Q: A glutamate on one helix of the target, a DUF4404 family protein from Burkholderiaceae, hydrogen-bonds to the CDR2 loop of a designed nanobody. Residues are numbered sequentially along each chain, without an antibody scheme.

The target is: MNETPRPGSAPQNIDLDEVGRLVDALEDDLARARSDSSRIDALRAEVEQLRAALGAESPEDGDVHRGLSGLRDAMHKLGDELISDAFEGSRYIAQIGRILGL

The starting binder is: QVQLVESGGGLVQPGGSLRLSCAASGFTDNIYLMGWFRQDPGKEREFVAALGVRFGTAAYADSVKGRFTISRDNAKNTLYLQMNNPKPEDTAVYYCARGARDSSSSYWRLKYYWGQGTQVTVSS

The predicted pose of the binder on its target:
């Protein structure tokens, strides 16, 4: 009730269904990661934080945008760590860039 | 019929501890998030802690970090909030919540279920 008169203007046109599918796919891939590391754990945390932002009762585009950006940054930090036959981090980075309009 | 039942609230002294429980039953949808929120009379509900279901990632409000711990027992279908070193400003009604996939929605959404709340009072 006593809120600022100017809530954050998040980027428009984020496709929340595509974000949901991205999070579902990435959760499945990260559950199959063969090693535990601080970078993999950080990425898992980013995925679950993004799901929380996506699933809020009134998702704010700004929160979803920040979650996607943080996820992309965490994926860049993984470097070669997730290089396996089953995981393609570059595809996720590109998908996130498209969702964000980059 | 889904149910969330909080218990374990009551009066606690500063520096003591209290453990809240939230027993769940009747859920058939996939659960993605579990959490604790609190509310003072006349104020908006405030986030306290959340637990991601898939990887167990915990998140906390800054005001409770280092003092409160969220955890779960899958066998008992129960969510916990361990409140250590409570302060008078932690006095509130505490609610547990679950975010389930809303299969009736035309697009991706969570449907939130809430308990009735349990009162925690931290004496001065």
């Amino acid at each position: 009730m006593n809120e600022t008169p100017r809530p954050g203007s998040a980027p428009q046109n984020i496709d929340l269904d595509e974000v949901g599918r991205l999070v579902d796919a990435l959760e499945d891939d990260l559950a199959r990661a063969r090693s535990d590391s601080s970078r993999i754990d950080a990425l898992r945390a980013e995925v679950e934080q993004l799901r929380a932002a996506l699933g809020a009762e009134s998702p704010e585009d700004g929160d979803v945008h920040r979650g996607l950006s943080g996820l992309r940054d965490a994926m860049h930090k993984l470097g070669d760590e997730l290089i396996s036959d089953a995981f393609e981090g570059s595809r996720y980075i590109a998908q996130i860039g498209r969702i964000l309009g980059l | 019929q889904v149910q969330l039942v909080e218990s374990g609230g009551g009066l606690v002294q500063p520096g003591g501890s209290l453990r809240l429980s939230c027993a769940a039953s009747g859920f058939t949808d996939n659960i993605y998030l579990m959490g604790w929120f609190r509310q003072d009379p006349g104020k908006e509900r405030e986030f306290v802690a959340a637990l991601g279901v898939r990887f167990g990632t915990a998140a906390y409000a800054d005001s409770v970090k280092g003092r409160f711990t969220i955890s779960r027992d899958n066998a008992k279908n129960t969510l916990y909030l361990q409140m250590n070193n409570p302060k008078p400003e932690d006095t509130a009604v505490y609610y547990c919540a679950r975010g389930a996939r809303d299969s009736s929605s035309s697009y991706w959404r969570l449907k939130y279920y809430w308990g009735q709340g349990t009162q925690v009072t931290v004496s001065s």

How do the two fit together?

A: Every structure and outcome here is a computed prediction, with no laboratory measurement behind it. That glutamate is Glu48, and it makes backbone hydrogen bonds with the binder's Arg54, Phe55 and Thr57. In CDR1, Tyr32 and Leu33 rest against the target's Arg51 and Ala52. CDR3 reaches the target near Asp17 and along Gly55 to Glu57.

Q: Does the candidate with G52D and Y107F hold the target more firmly than the starting design?

A: No, it is predicted to hold far less firmly, and the starting design stays. Before the mutations, Gly52 in CDR2 grazes the target's Glu48, and Tyr107 in CDR3 grazes its Asp17. Afterwards the binder cannot be placed reliably. An aspartate beside Glu48 could bring crowding and charge repulsion, but this pair does not separate the two mutations.

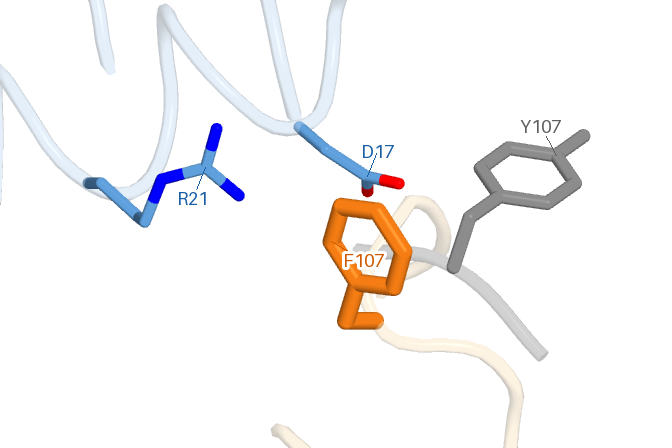
Y107F near target Asp17 and Arg21, with the candidate overlaid on the earlier pose, the old side chain gray, the new one orange and target residues blue. In every panel, a dashed line is a polar contact in that particular model; a bond that most other predictions lack is treated as absent in the text.

Q: How would you characterise the effect of Y107H?

A: Predicted binding improves, making this the best design so far. The tyrosine only brushes the target's Asp17, and the histidine has no stable contact, so the benefit seems indirect. The binder's Arg101 gains a salt bridge to target Asp24, though it also approaches the positive Arg51. The binder's Trp108 exchanges its backbone hydrogen bond to Asp17 for another hydrogen bond to that residue and leaves Arg51.

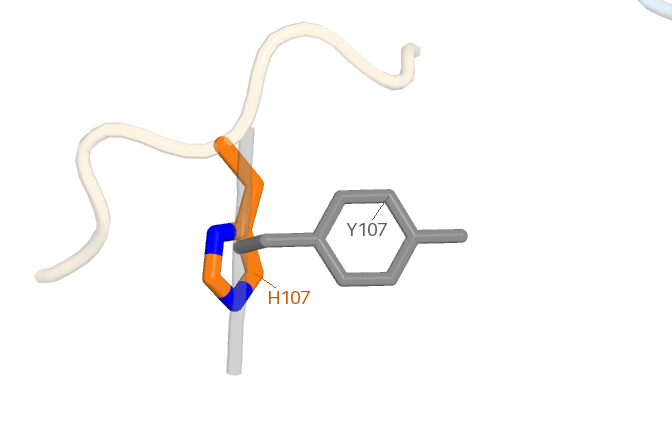
Y107H, with the old binder overlaid on the new pose and no target residue near enough to draw.

Q: Is a candidate that adds S106N predicted to be the better binder?

A: No, it is predicted to be comparable, so Ser106 stays. This CDR3 serine has no lasting contact, whereas asparagine hydrogen-bonds to the target's Asp17. The new bond may only repay the cost of taking both groups away from water.

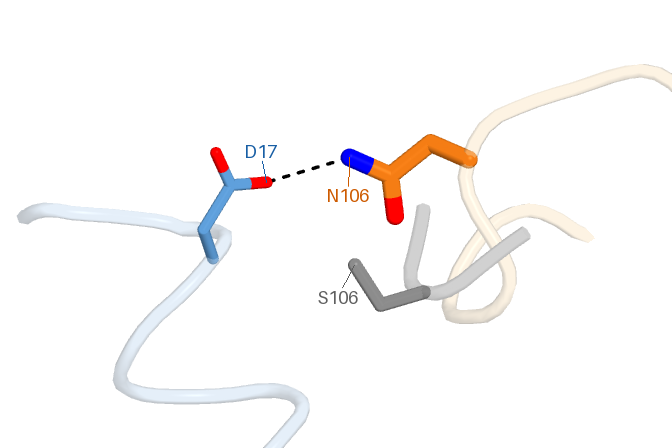
S106N beside target Asp17, with the old binder overlaid on the new pose.

Q: Do R54K and H107S together give a firmer hold than the best design so far?

A: Yes, the modelled hold is firmer, and both are carried forward. In CDR2, Lys54 keeps the arginine's packing against target Glu27 and its backbone bond to Glu48, but lacks the salt bridge to Asp28 in this model. Neither histidine nor serine at binder position 107 has a steady partner. These contacts do not explain the gain, and neither mutation can take the credit alone.

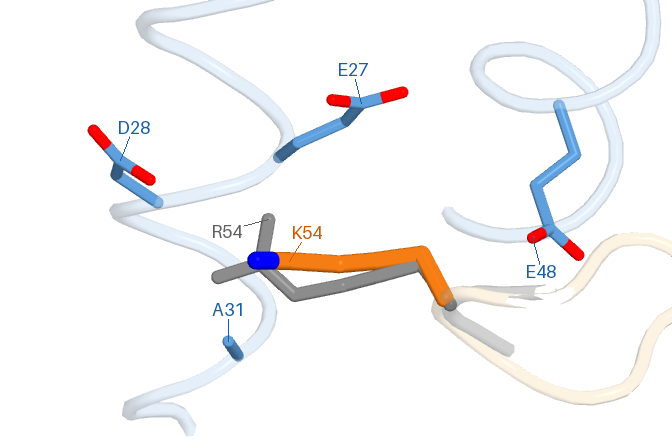
R54K with target Glu27, Asp28, Ala31 and Glu48.

Q: What does Y112R do to binding?

A: It impairs predicted binding and is dropped. Tyr112 in CDR3 lies against the target's Gly55 and Glu57, where a helix gives way to a loop, and hydrogen-bonds to the Gly55 backbone. Arginine merely skims that stretch and forms no salt bridge with Glu57. The binder's Lys54 does pair with target Asp28, but that apparently cannot make up for the lost ring and hydrogen bond.

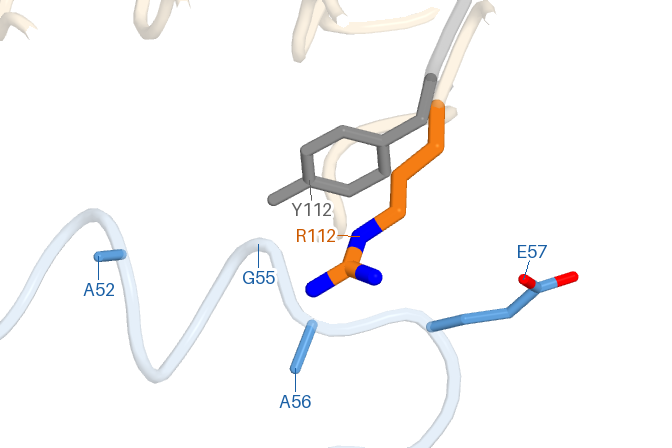
Y112R with target Ala52, Gly55, Ala56 and Glu57.

Q: Is Y112W, at the same position, expected to make a better binder?

A: Yes, it is predicted better and becomes the best design so far. Tryptophan preserves the hydrogen bond to the target's Gly55 backbone and the packing against Glu57, although packing against Gly55 drops out. Like tyrosine, it combines an aromatic face with a hydrogen-bond donor. Its broader ring may suit this surface better, but the contacts alone do not show why.

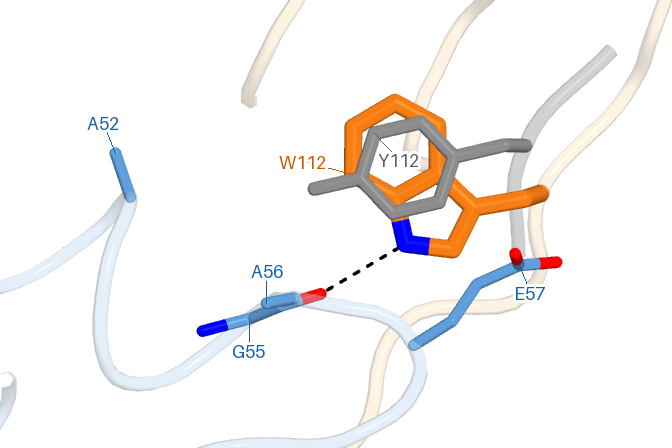
Y112W with target Ala52, Gly55, Ala56 and Glu57.

Q: I'm curious whether F55L with G56A leaves the target more firmly bound.

A: No, far less firmly in the prediction, so neither is kept. The binder's Phe55 nestles among the target's helical residues Glu27, Leu30, Ala31, Arg44 and Glu48. Leucine reaches all of these, plus Val47, but loses the backbone bond to Glu48. Ala56 lacks the glycine's backbone bond to that glutamate, and the binder's Lys54 and Thr57 lose their hydrogen bonds to it too. Fresh packing appears elsewhere, including binder Ala59 against target Gln49, yet it seems a poor substitute for that network.

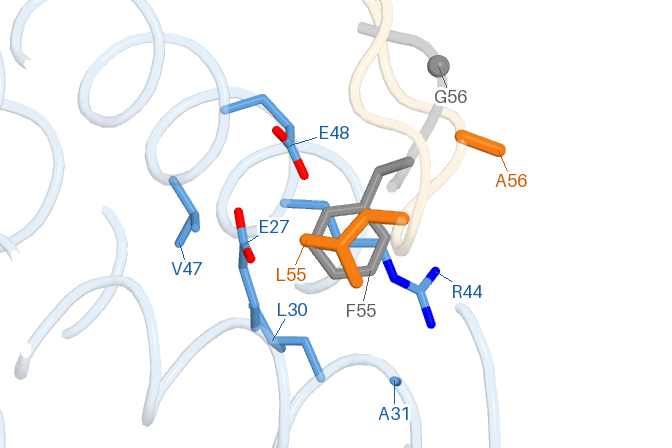
F55L and G56A with target Glu27, Leu30, Ala31, Arg44, Val47 and Glu48.

Q: How does binding fare with L33G?

A: It is predicted to be severely impaired, and Leu33 stays. This CDR1 leucine lies against the target's Arg51 and Ala52, while glycine maintains no contact. Removing the side chain probably leaves a gap over a nonpolar patch and may also loosen the loop.

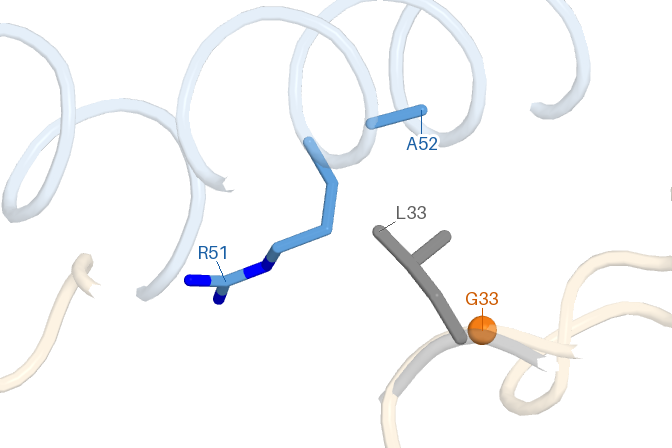
L33G with target Arg51 and Ala52.

Q: Does the R101K candidate come out as the better binder?

A: No, its computed binding is comparable, so Arg101 remains. Either side chain at this CDR3 position forms a salt bridge with the target's Asp24 while sitting near its like-charged Arg51. The two positive groups appear interchangeable here.

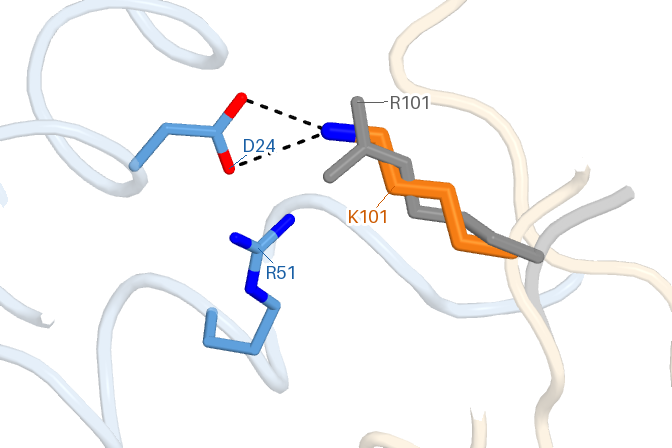
R101K with target Asp24 and Arg51.

Q: Would Y32E tighten the hold on the target?

A: No, the predicted hold is weaker, and Tyr32 is retained. The CDR1 tyrosine rests against the target's Arg51. Glutamate makes a salt bridge with that arginine, but also comes close to the target's negative Glu27. Repulsion and the loss of ring packing plausibly outweigh the new attraction, so a charge has to be judged against all its neighbours.

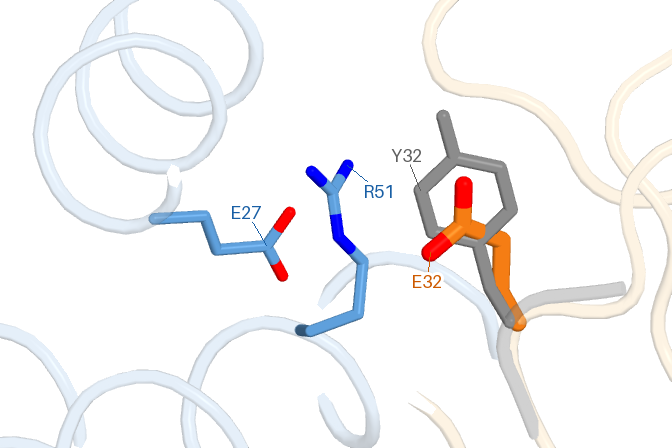
Y32E with target Glu27 and Arg51.

Q: Characterise the outcome of F55L on its own.

A: Modelled binding is greatly impaired, so Phe55 stays. Leucine still meets the target's Glu27, Leu30, Ala31 and Arg44, but gives up both packing and backbone bonding with Glu48. The binder's Lys54, Gly56 and Thr57 lose their backbone bonds to Glu48 as well, while Thr57 gains contact with Arg44. F55L is therefore damaging even without G56A. The flat ring likely seats the loop where its backbone can reach the glutamate.

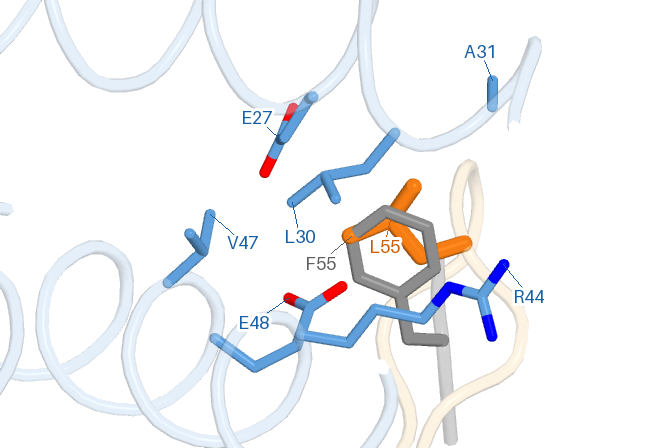
F55L with target Glu27, Leu30, Ala31, Arg44, Val47 and Glu48.

Q: Is the candidate combining G52H and W108I predicted to bind better?

A: No, it is predicted far worse and is set aside. In the best design so far, Gly52 lightly touches target Glu48, and Trp108 lies against target Leu16, Asp17, Leu54 and Pro59 while hydrogen-bonding to Asp17. The candidate has no dependable pose. Histidine may crowd the glutamate, and isoleucine has neither the ring nor its hydrogen-bond donor, but their shares of the loss are unknown.

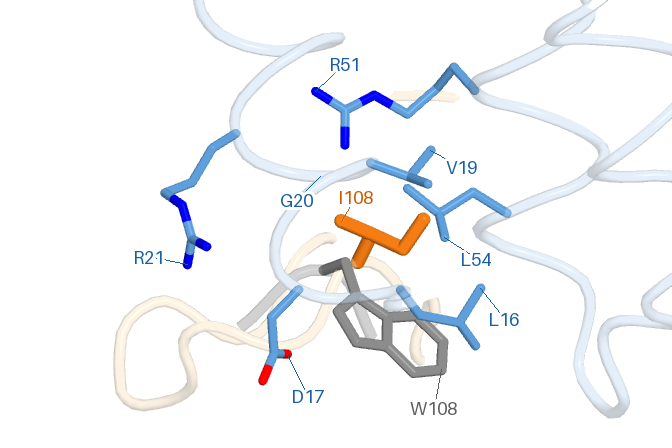
W108I overlaid on the earlier pose, with target residues including Leu16, Asp17, Gly20 and Leu54.

Q: Is the target held more firmly with K54L?

A: No, about as firmly in the model, so the binder keeps Lys54. In the best design so far, that lysine does form a salt bridge with target Asp28. Leucine gives this up but preserves the packing against Glu27 and the backbone bond to Glu48, while the binder's Phe55 loses contact with Glu27. The salt bridge thus looks dispensable.

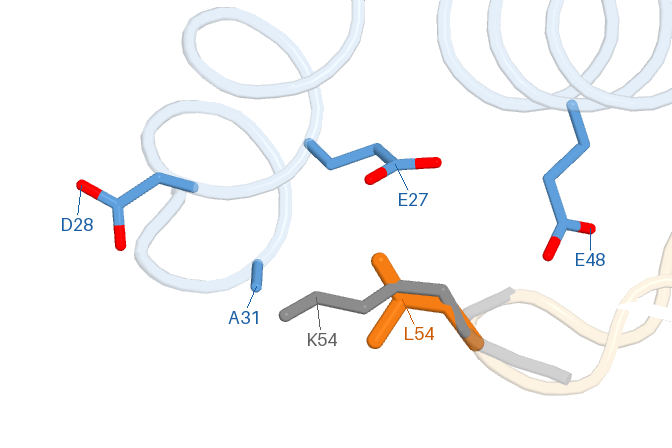
K54L with target Glu27, Asp28, Ala31 and Glu48.

Q: What is the binding outcome of V53N with F55Q?

A: Predicted binding is heavily impaired, and neither is carried forward. The binder's Val53 and Phe55 both make backbone bonds to target Glu48, and after the mutations no trustworthy arrangement emerges. A polar glutamine probably fills the ring's place by target Leu30 and Ala31 poorly, though V53N may contribute too.

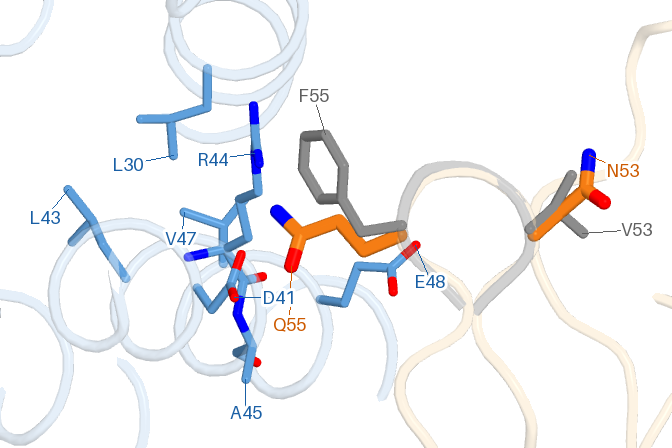
F55Q and V53N overlaid on the earlier pose, with target residues including Leu30, Arg44, Val47 and Glu48.

Q: Is G52Y expected to give the better binder?

A: No, it is predicted much worse, so Gly52 stays. Where glycine just grazes the target's Glu48, tyrosine presses against it. The binder shifts, and its Lys54, Phe55 and Gly56 lose their backbone bonds to the glutamate. The added bulk seems to push the loop away from its partner.

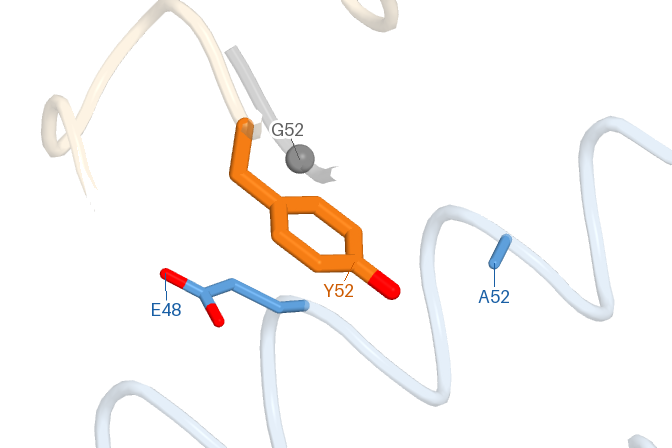
G52Y with target Glu48 and Ala52.

Q: And does G52S leave the target more firmly bound?

A: No, the computed hold is far weaker, and the mutation is dropped. Glycine's light touch on target Glu48 gives way to a complex that cannot be modelled with confidence. Since even serine fares so badly, the position may have no room for a side chain, or may need a backbone shape that glycine adopts most easily.

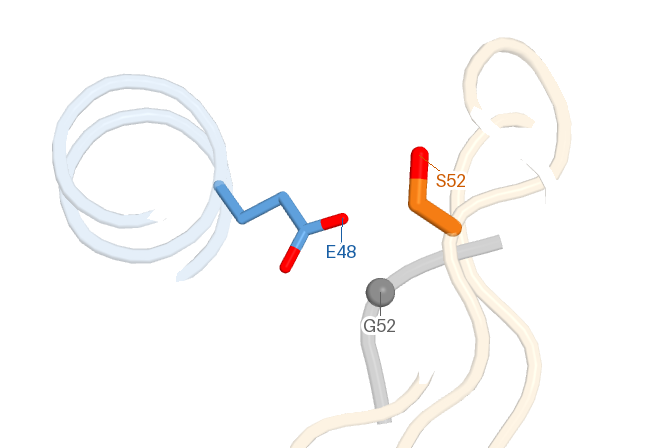
G52S with target Glu48.

Q: Which design is best overall?

A: It is the one carrying R54K, Y107S and Y112W relative to the start, with the serine reached by way of histidine. It is predicted to bind far better than the starting design. Its interface is modelled confidently and includes a salt bridge from framework Arg45 to target Glu57.

Its sequence is: QVQLVESGGGLVQPGGSLRLSCAASGFTDNIYLMGWFRQDPGKEREFVAALGVKFGTAAYADSVKGRFTISRDNAKNTLYLQMNNPKPEDTAVYYCARGARDSSSSSWRLKWYWGQGTQVTVSS

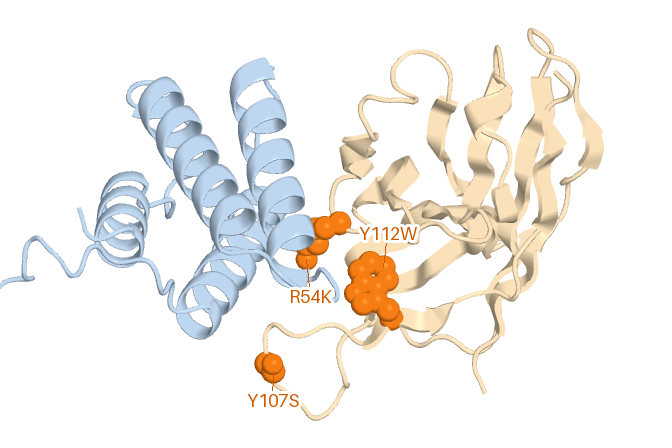
The whole final complex, with the target pale blue, the binder pale orange and the side chains changed by R54K, Y107S and Y112W as orange spheres.

Q: What does this target want from a binder?

A: The predictions favor a CDR2 loop whose backbone, from Val53 to Thr57, hydrogen-bonds to the target's Glu48. That arrangement appears to need glycine at binder position 52 and the phenylalanine ring at 55. In CDR1, they favor an aromatic Tyr32 and a hydrophobic Leu33 over the target's Arg51 and Ala52.

In CDR3, they favor an aromatic hydrogen-bond donor at 112, with tryptophan ahead of tyrosine. Trp108 covers the patch around target Leu16 and Asp17, although no candidate isolates its value. There is more freedom at binder position 101, where either arginine or lysine pairs with target Asp24, and at 54, where leucine does about as well as lysine. Binder position 107 does better with something smaller than tyrosine and seems to need no contact.

The predictions argue against adding a side chain at binder position 52, stripping it from 33, or replacing the rings at 32, 55 and 112 with nonaromatic groups, even when the exchange offers a new salt bridge.